Our target is a bacterial cyclic nucleotide-binding protein: MALDDDIALLARVPLFASLGGEPVRLLAFSAETRFLRAGDVLFKEGQAADCGYVIGEGRISLTNDGGLTDHLAGPGSLIGEMALIIETLRPATATARDPVTVLRIPRALFRRVLTEFPDAAQRVHEDFREKMRATTADLLRVGRLFERG

We start from this 93-residue minibinder: MSKKELLKQLKKELREERKEAKKNGDEEEIELIEELIELVEELEENPGDEEKAVEIYEQMEILYEKFPKENNPQQILIVSKFFYVFFKIFNDF

Predicted complex (target, then binder):
Amino acid sequence: MALDDDIALLARVPLFASLGGEPVRLLAFSAETRFLRAGDVLFKEGQAADCGYVIGEGRISLTNDGGLTDHLAGPGSLIGEMALIIETLRPATATARDPVTVLRIPRALFRRVLTEFPDAAQRVHEDFREKMRATTADLLRVGRLFERG
Amino acid sequence: MSKKELLKQLKKELREERKEAKKNGDEEEIELIEELIELVEELEENPGDEEKAVEIYEQMEILYEKFPKENNPQQILIVSKFFYVFFKIFNDF
């Protein structure tokens, strides 16, 4: 994909949209494009995860041994968001359902972007903080209703 | 990966950051990290305790007022990692 297409794709991802234009441009410039054929496995459940993937074209099926039905991810989806933040294991096997193009975002690249753009890092941090505040407020509201019932 | 395994991994990474901070003599970062480790340990000791989780979030808000310092991207990264993992524990598990 051309750089401008990669920038537009990454800007659709909520985590990256919070960063702003210059950080997204650095991600797009530095990300690795990969191509998969239908049936190719991108990663297997239990493998160490050091990167996330943004789907540009095609669909990826996420399945695990726990018997959970698969989740089907399409263009604009970020797979492995947690791997950008913390060392972890792949919770599912990712298999291409048709021809797929992905942008690979290493955790080290994401960390570098946040280090080089402190204002962008602050915006991402505030987004996480606000999500947590909303979750906590919901927990307190449910508890109060239960106590009155 | 379970909530328990995720908390173990977070604590492992905080300990690695603490080791680096001690090597560098960064006392503010050491203080931040040690307080975060204590909060992780409280979560580990009280799995599924939503009331405890709210208390820990309130402690994080206090800690956030002291840290991260505005120009310290490493402190931003450390605190953001904990908020992200904590958010995921309550929304995905």

The site is mostly helical. On one side, the target presents Glu81, Met82, Ile85 and the loop from Ile86 to Leu89. On the other, it offers His125, Phe128 and Met132, edged by Arg129 and Arg133. The binder meets this surface with helices 1, 3 and 4. Every structure and outcome we discuss is computed, and none has been confirmed by experiment.

## Variant 1

Once p.Tyr64Phe, p.Ser80Val and p.Phe87Ala are introduced, the predicted interaction is essentially unaltered. Binder positions 64 and 80 give up their hydrogen bonds but still lean on the target's His125, while Ala87 leaves the target's Lys131. Those contacts may be dispensable, or the edits may offset one another. We keep the starting design as the parent sequence.

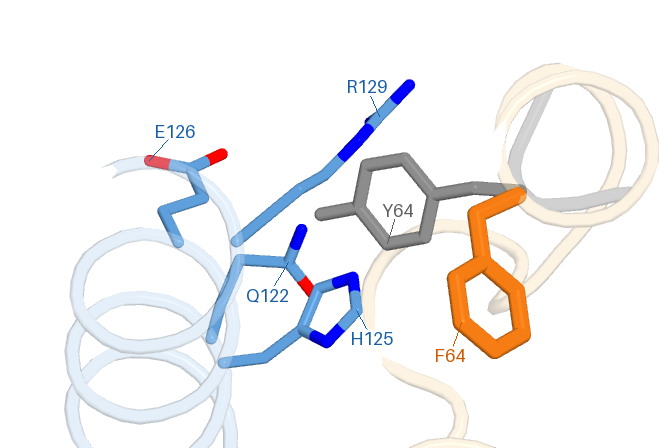
Here is p.Tyr64Phe beside target Gln122, His125, Glu126 and Arg129, with the old side chain gray, the new one orange and the target blue. Each close-up shows one of several predicted models, with close polar atoms joined by dashes; the text counts only contacts that most of the models share.

## Variant 2

The p.Glu13Met variant is predicted to perform worse than the parent sequence. In binder helix 1, glutamate rests on the target's Ile86 and hydrogen-bonds to the backbone of its Glu87. Methionine makes no lasting contact, suggesting that the bond outweighs any repulsion between the two acids.

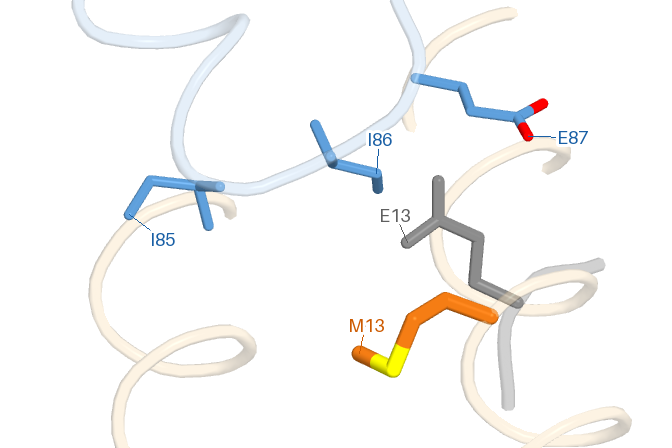
We see p.Glu13Met with target Ile85, Ile86 and Glu87.

## Variant 3

With p.Glu61Thr, p.Val79Asn and p.Phe86Ile, predicted affinity decreases. Binder positions 79 and 86 keep their partners, but short, neutral Thr61 in helix 3 loses the salt bridges to target Arg129 and Arg133. That is a plausible cause, though we cannot separate the edits.

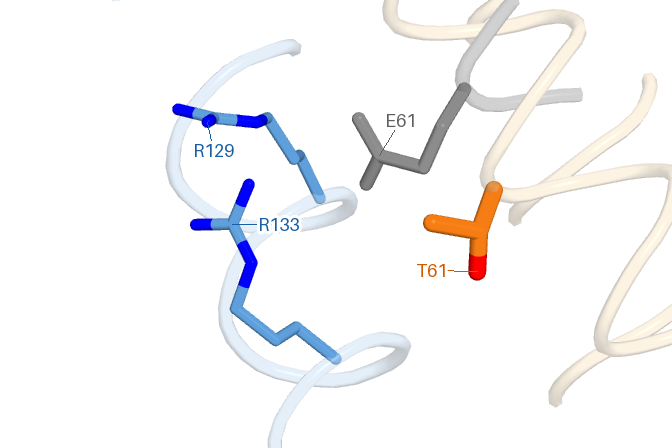
This is p.Glu61Thr near target Arg129 and Arg133.

## Variant 4

Once p.Lys81Val is introduced, the modelled interaction stays about the same. In binder helix 4, lysine lies against the target's Ile85, close to its positively charged Arg111. Valine keeps the packing and removes the like charge, with no net benefit, so the lysine stays.

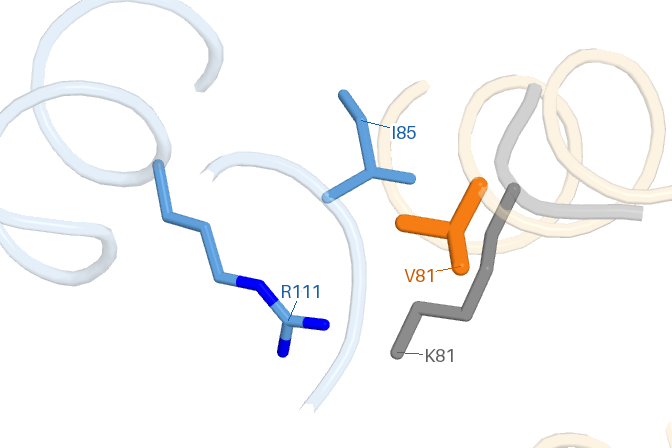
Here p.Lys81Val appears with target Ile85 and Arg111.

## Variant 5

The p.Lys81Leu variant is predicted to perform worse than the parent sequence. Leucine also touches the target's Ile85, but elsewhere the binder's Glu61 loses its bridge to target Arg133. Perhaps a hydrophobic side chain larger than valine shifts the fit.

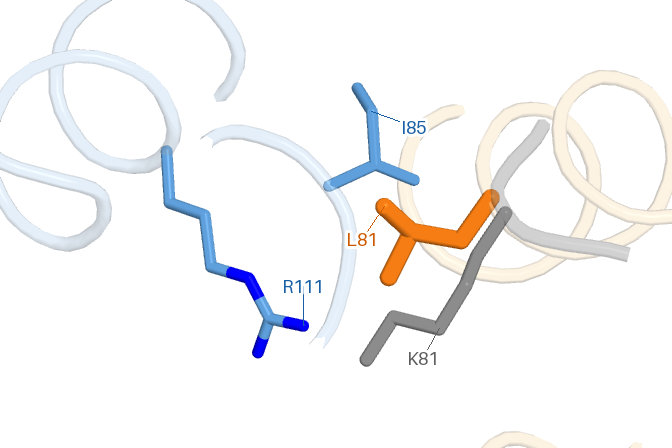
We see p.Lys81Leu beside target Ile85 and Arg111.

## Variant 6

With p.Gln75Asp, predicted affinity increases sharply. Neither side chain holds a contact with the target, so there is no direct explanation. Aspartate near the start of a helix can stabilize it, and might settle binder helix 4. Elsewhere, binder Met60 now meets target Met132, and binder Phe83 meets target Phe128. This becomes the parent sequence.

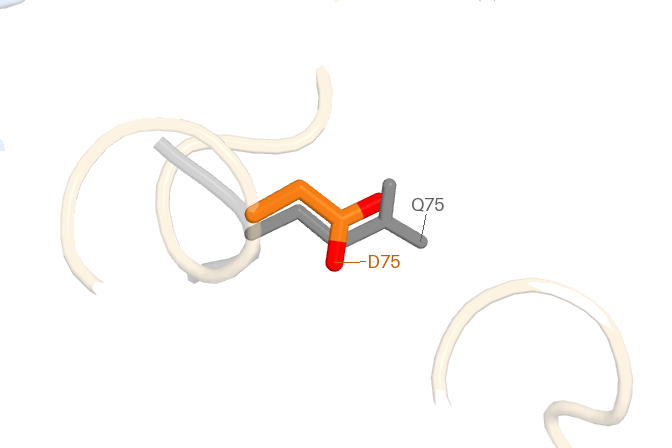
This is p.Gln75Asp, with no target residue near enough to draw.

## Variant 7

Once p.Gln9Leu, p.Lys81Met and p.Phe90Tyr are introduced, the predicted interaction weakens greatly. The binder's Leu9 trades target Glu87 for Thr88, its Met81 keeps the lysine's packing partners, and its Tyr90 loses target Thr135. Helix 1 also loses some hold on the target's Ile86. No single edit can take the blame.

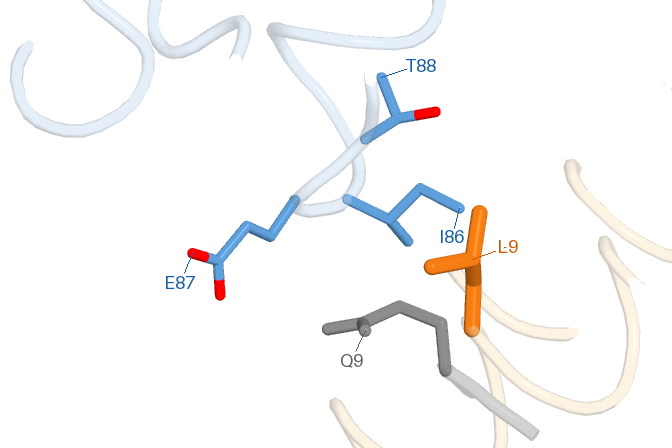
Here p.Gln9Leu appears with target Ile86, Glu87 and Thr88.

## Variant 8

The p.Tyr84Ile variant is predicted to perform far worse than the parent sequence. From binder helix 4, tyrosine spans the target's Glu81, Met82, Ile85 and Phe128, and hydrogen-bonds to that glutamate. Isoleucine keeps only Ile85 and Phe128 of these. The spot seems to need a broad ring with a polar tip.

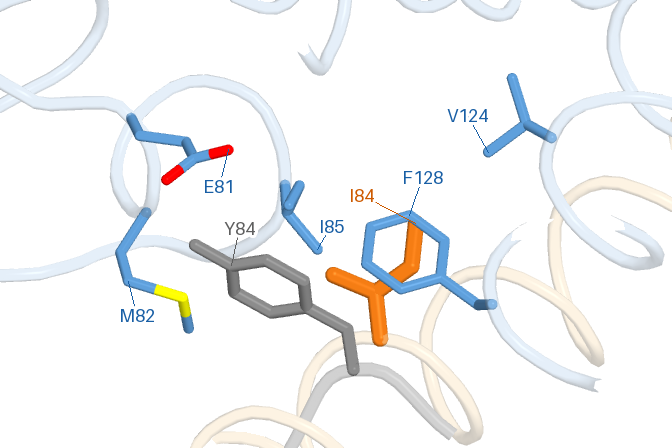
We see p.Tyr84Ile among target Glu81, Met82, Ile85, Val124 and Phe128.

## Variant 9

With p.Glu17Asp, p.Tyr64Phe and p.Phe83Gln, predicted affinity increases. Binder position 17 stays clear of the target. The binder's Phe64 gives up hydrogen bonds but adds packing against target Met132. Its Gln83, in helix 4, hydrogen-bonds to both the backbone and side chain of target His125, while still touching Phe128 and Met132 there. An amide suits that histidine, but the credit belongs to the set, and all three edits join the parent sequence.

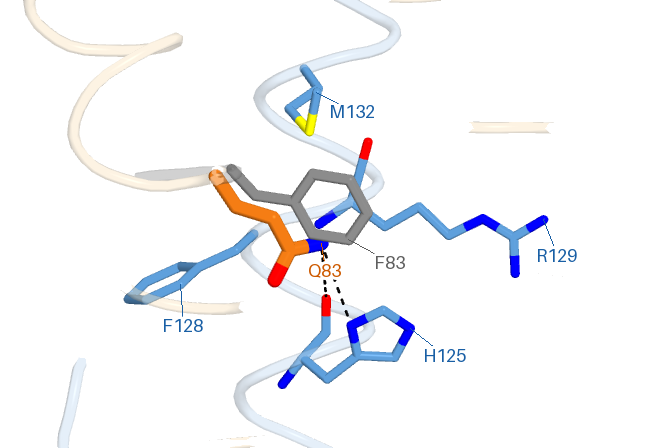
This is p.Phe83Gln with target His125, Phe128, Arg129 and Met132.

## Variant 10

Once p.Tyr84Ile is introduced into this new parent sequence, the modelled interaction weakens. Isoleucine again cannot hydrogen-bond to the target's Glu81, and this time loses its Phe128. The binder's neighboring Gln83 also releases target His125, so the tyrosine may help position it.

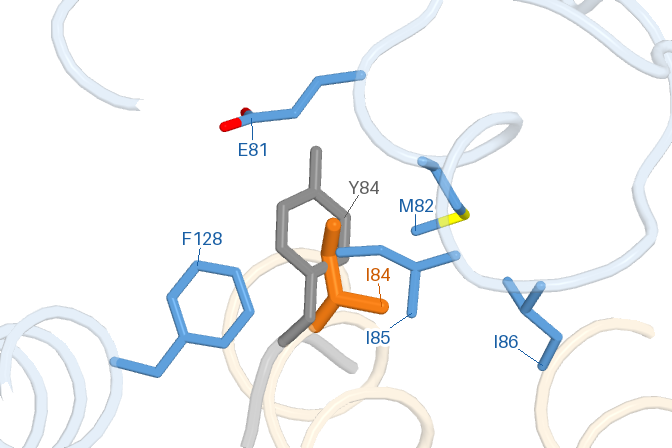
Here p.Tyr84Ile sits among target Glu81, Met82, Ile85, Ile86 and Phe128.

## Variant 11

The p.Lys81Met variant is predicted to perform far worse than the parent sequence. Methionine keeps the target's Ile85 and adds its Ile86, yet binder Phe64 leaves target Met132 and binder Gln83 loses its backbone bond to target His125. As with leucine, a larger hydrophobic residue here may disturb contacts farther away.

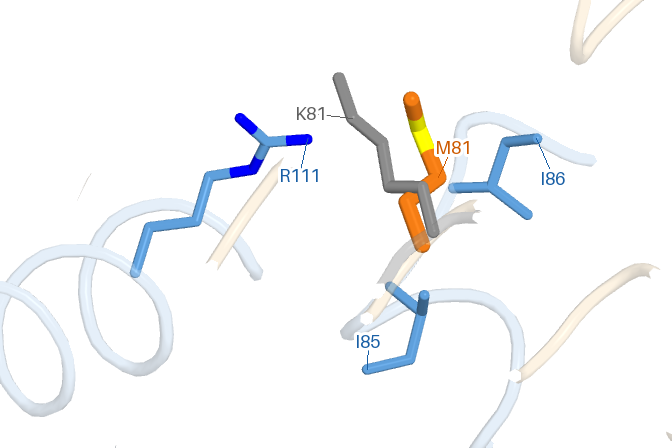
We see p.Lys81Met beside target Ile85, Ile86 and Arg111.

## Variant 12

With p.Tyr57Leu, p.Lys81Met and p.Tyr84Ile, predicted affinity decreases. The binder's Leu57 loses target Arg133, its Met81 reaches target Phe110 and Arg111, and its Ile84 loses target Glu81 and Met82. The drop is milder than with p.Lys81Met alone, so these effects do not simply add.

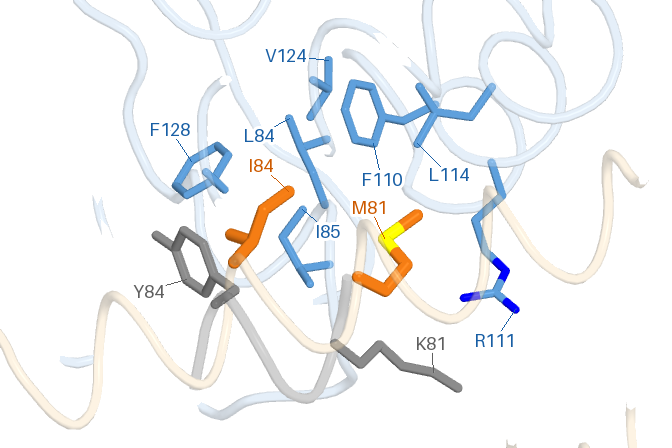
Here are p.Tyr84Ile and p.Lys81Met with target Leu84, Ile85, Phe110, Arg111, Leu114, Val124 and Phe128.

## Variant 13

Once p.Glu61Asp is introduced, the predicted interaction weakens. Both acids bridge to the target's Arg129, so the contacts leave this unexplained. Aspartate is shorter and less comfortable mid-helix, either of which could matter.

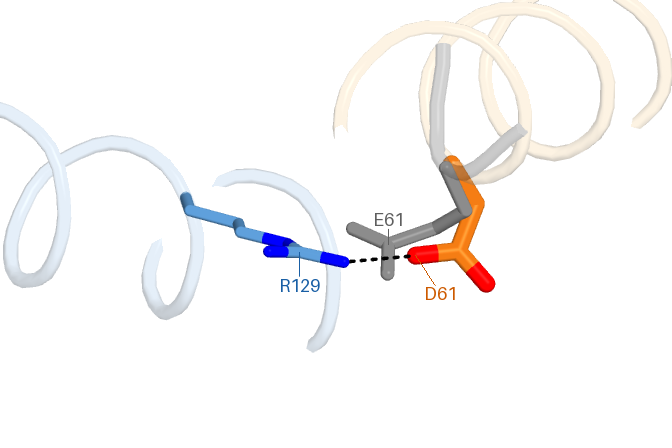
This is p.Glu61Asp facing target Arg129.

## Variant 14

The variant combining p.Arg15Glu, p.Glu61Asp and p.Lys88Gln is predicted to perform far worse than the parent sequence. Binder position 15 stays off the target, and the other two keep their partners, but binder Tyr84 loses its bond to target Glu81. The drop exceeds that of p.Glu61Asp alone, suggesting a further cost from one or both companions.

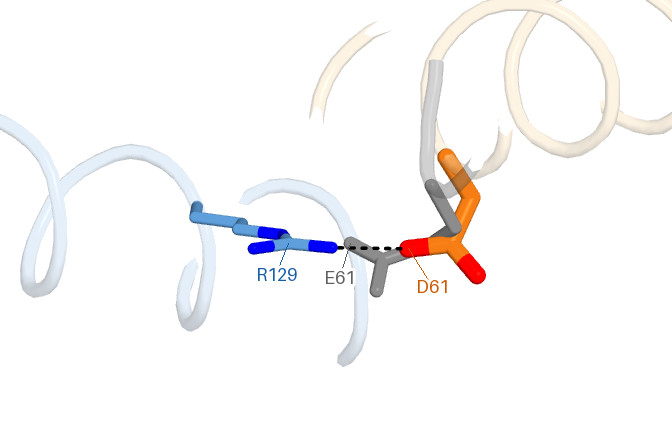
We see p.Glu61Asp with target Arg129.

## Variant 15

With p.Lys88Gln alone, predicted affinity decreases. Late in binder helix 4, either side chain rests on the target's Met82, but the binder's Asn91 loses its hydrogen bond to target Thr135. Lysine's length or charge may help seat this end of the helix.

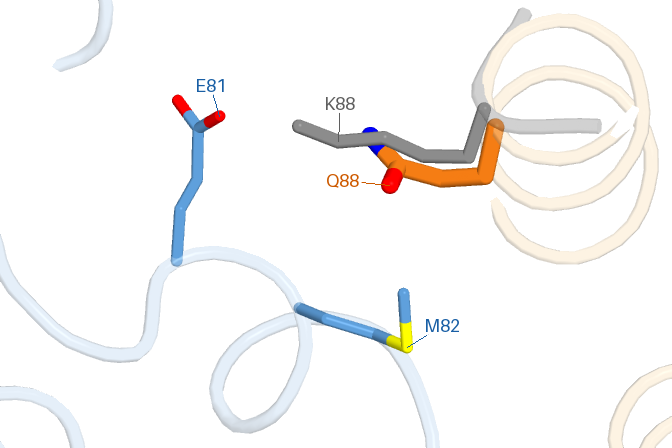
Here p.Lys88Gln appears beside target Glu81 and Met82.

## Variant 16

Once p.Gln9Phe, p.Glu61Asp and p.Pro68Lys are introduced, the modelled interaction weakens greatly. The binder's Phe9 shifts from target Ile86 and Glu87 to Thr88 and Leu89, while its Asp61 keeps the bridge to target Arg129. Its Lys68, in a loop, trades packing on target His125 for a salt bridge to target Glu126, but approaches the like charge of that same arginine. We cannot apportion the loss.

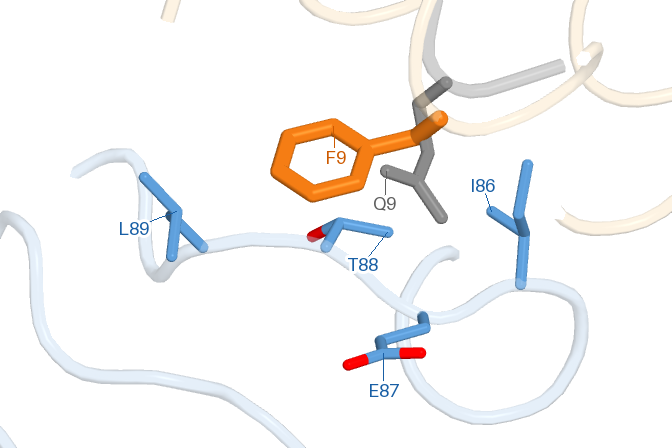
This is p.Gln9Phe with target Ile86, Glu87, Thr88 and Leu89.

## What this target wants

The best design is variant 9, carrying p.Glu17Asp, p.Tyr64Phe, p.Gln75Asp and p.Phe83Gln. Its interface is confidently modelled, and it is predicted to bind far better than the start.

Its sequence is: MSKKELLKQLKKELREDRKEAKKNGDEEEIELIEELIELVEELEENPGDEEKAVEIYEQMEILFEKFPKENNPQDILIVSKFQYVFFKIFNDF

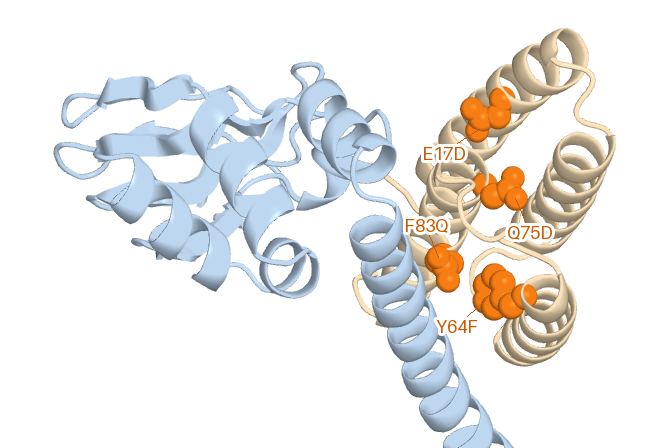
The whole final complex shows the target in pale blue and the binder in pale orange, with side chains that differ from the start as orange spheres.

On the binder, the predictions favor Tyr84 spanning the target's patch from Glu81 to Phe128, Glu61 facing target Arg129, and Glu13 bonding to the backbone of target Glu87. They favor lysine at binder position 88 and aspartate at 75, although the latter makes no steady contact. Around the target's His125 and Met132, they favor the binder's aromatic Phe64 and hydrogen-bonding Gln83, whose gain appears only in combination with Asp17.

They disfavor shortening binder Glu61 or swapping binder Glu13 or Tyr84 for a purely hydrophobic side chain. At binder position 81, they disfavor leucine and methionine, while valine is tolerated in the starting design. Above all, they caution against judging an edit by its own contacts, because a side chain can keep every partner while the predicted interface weakens.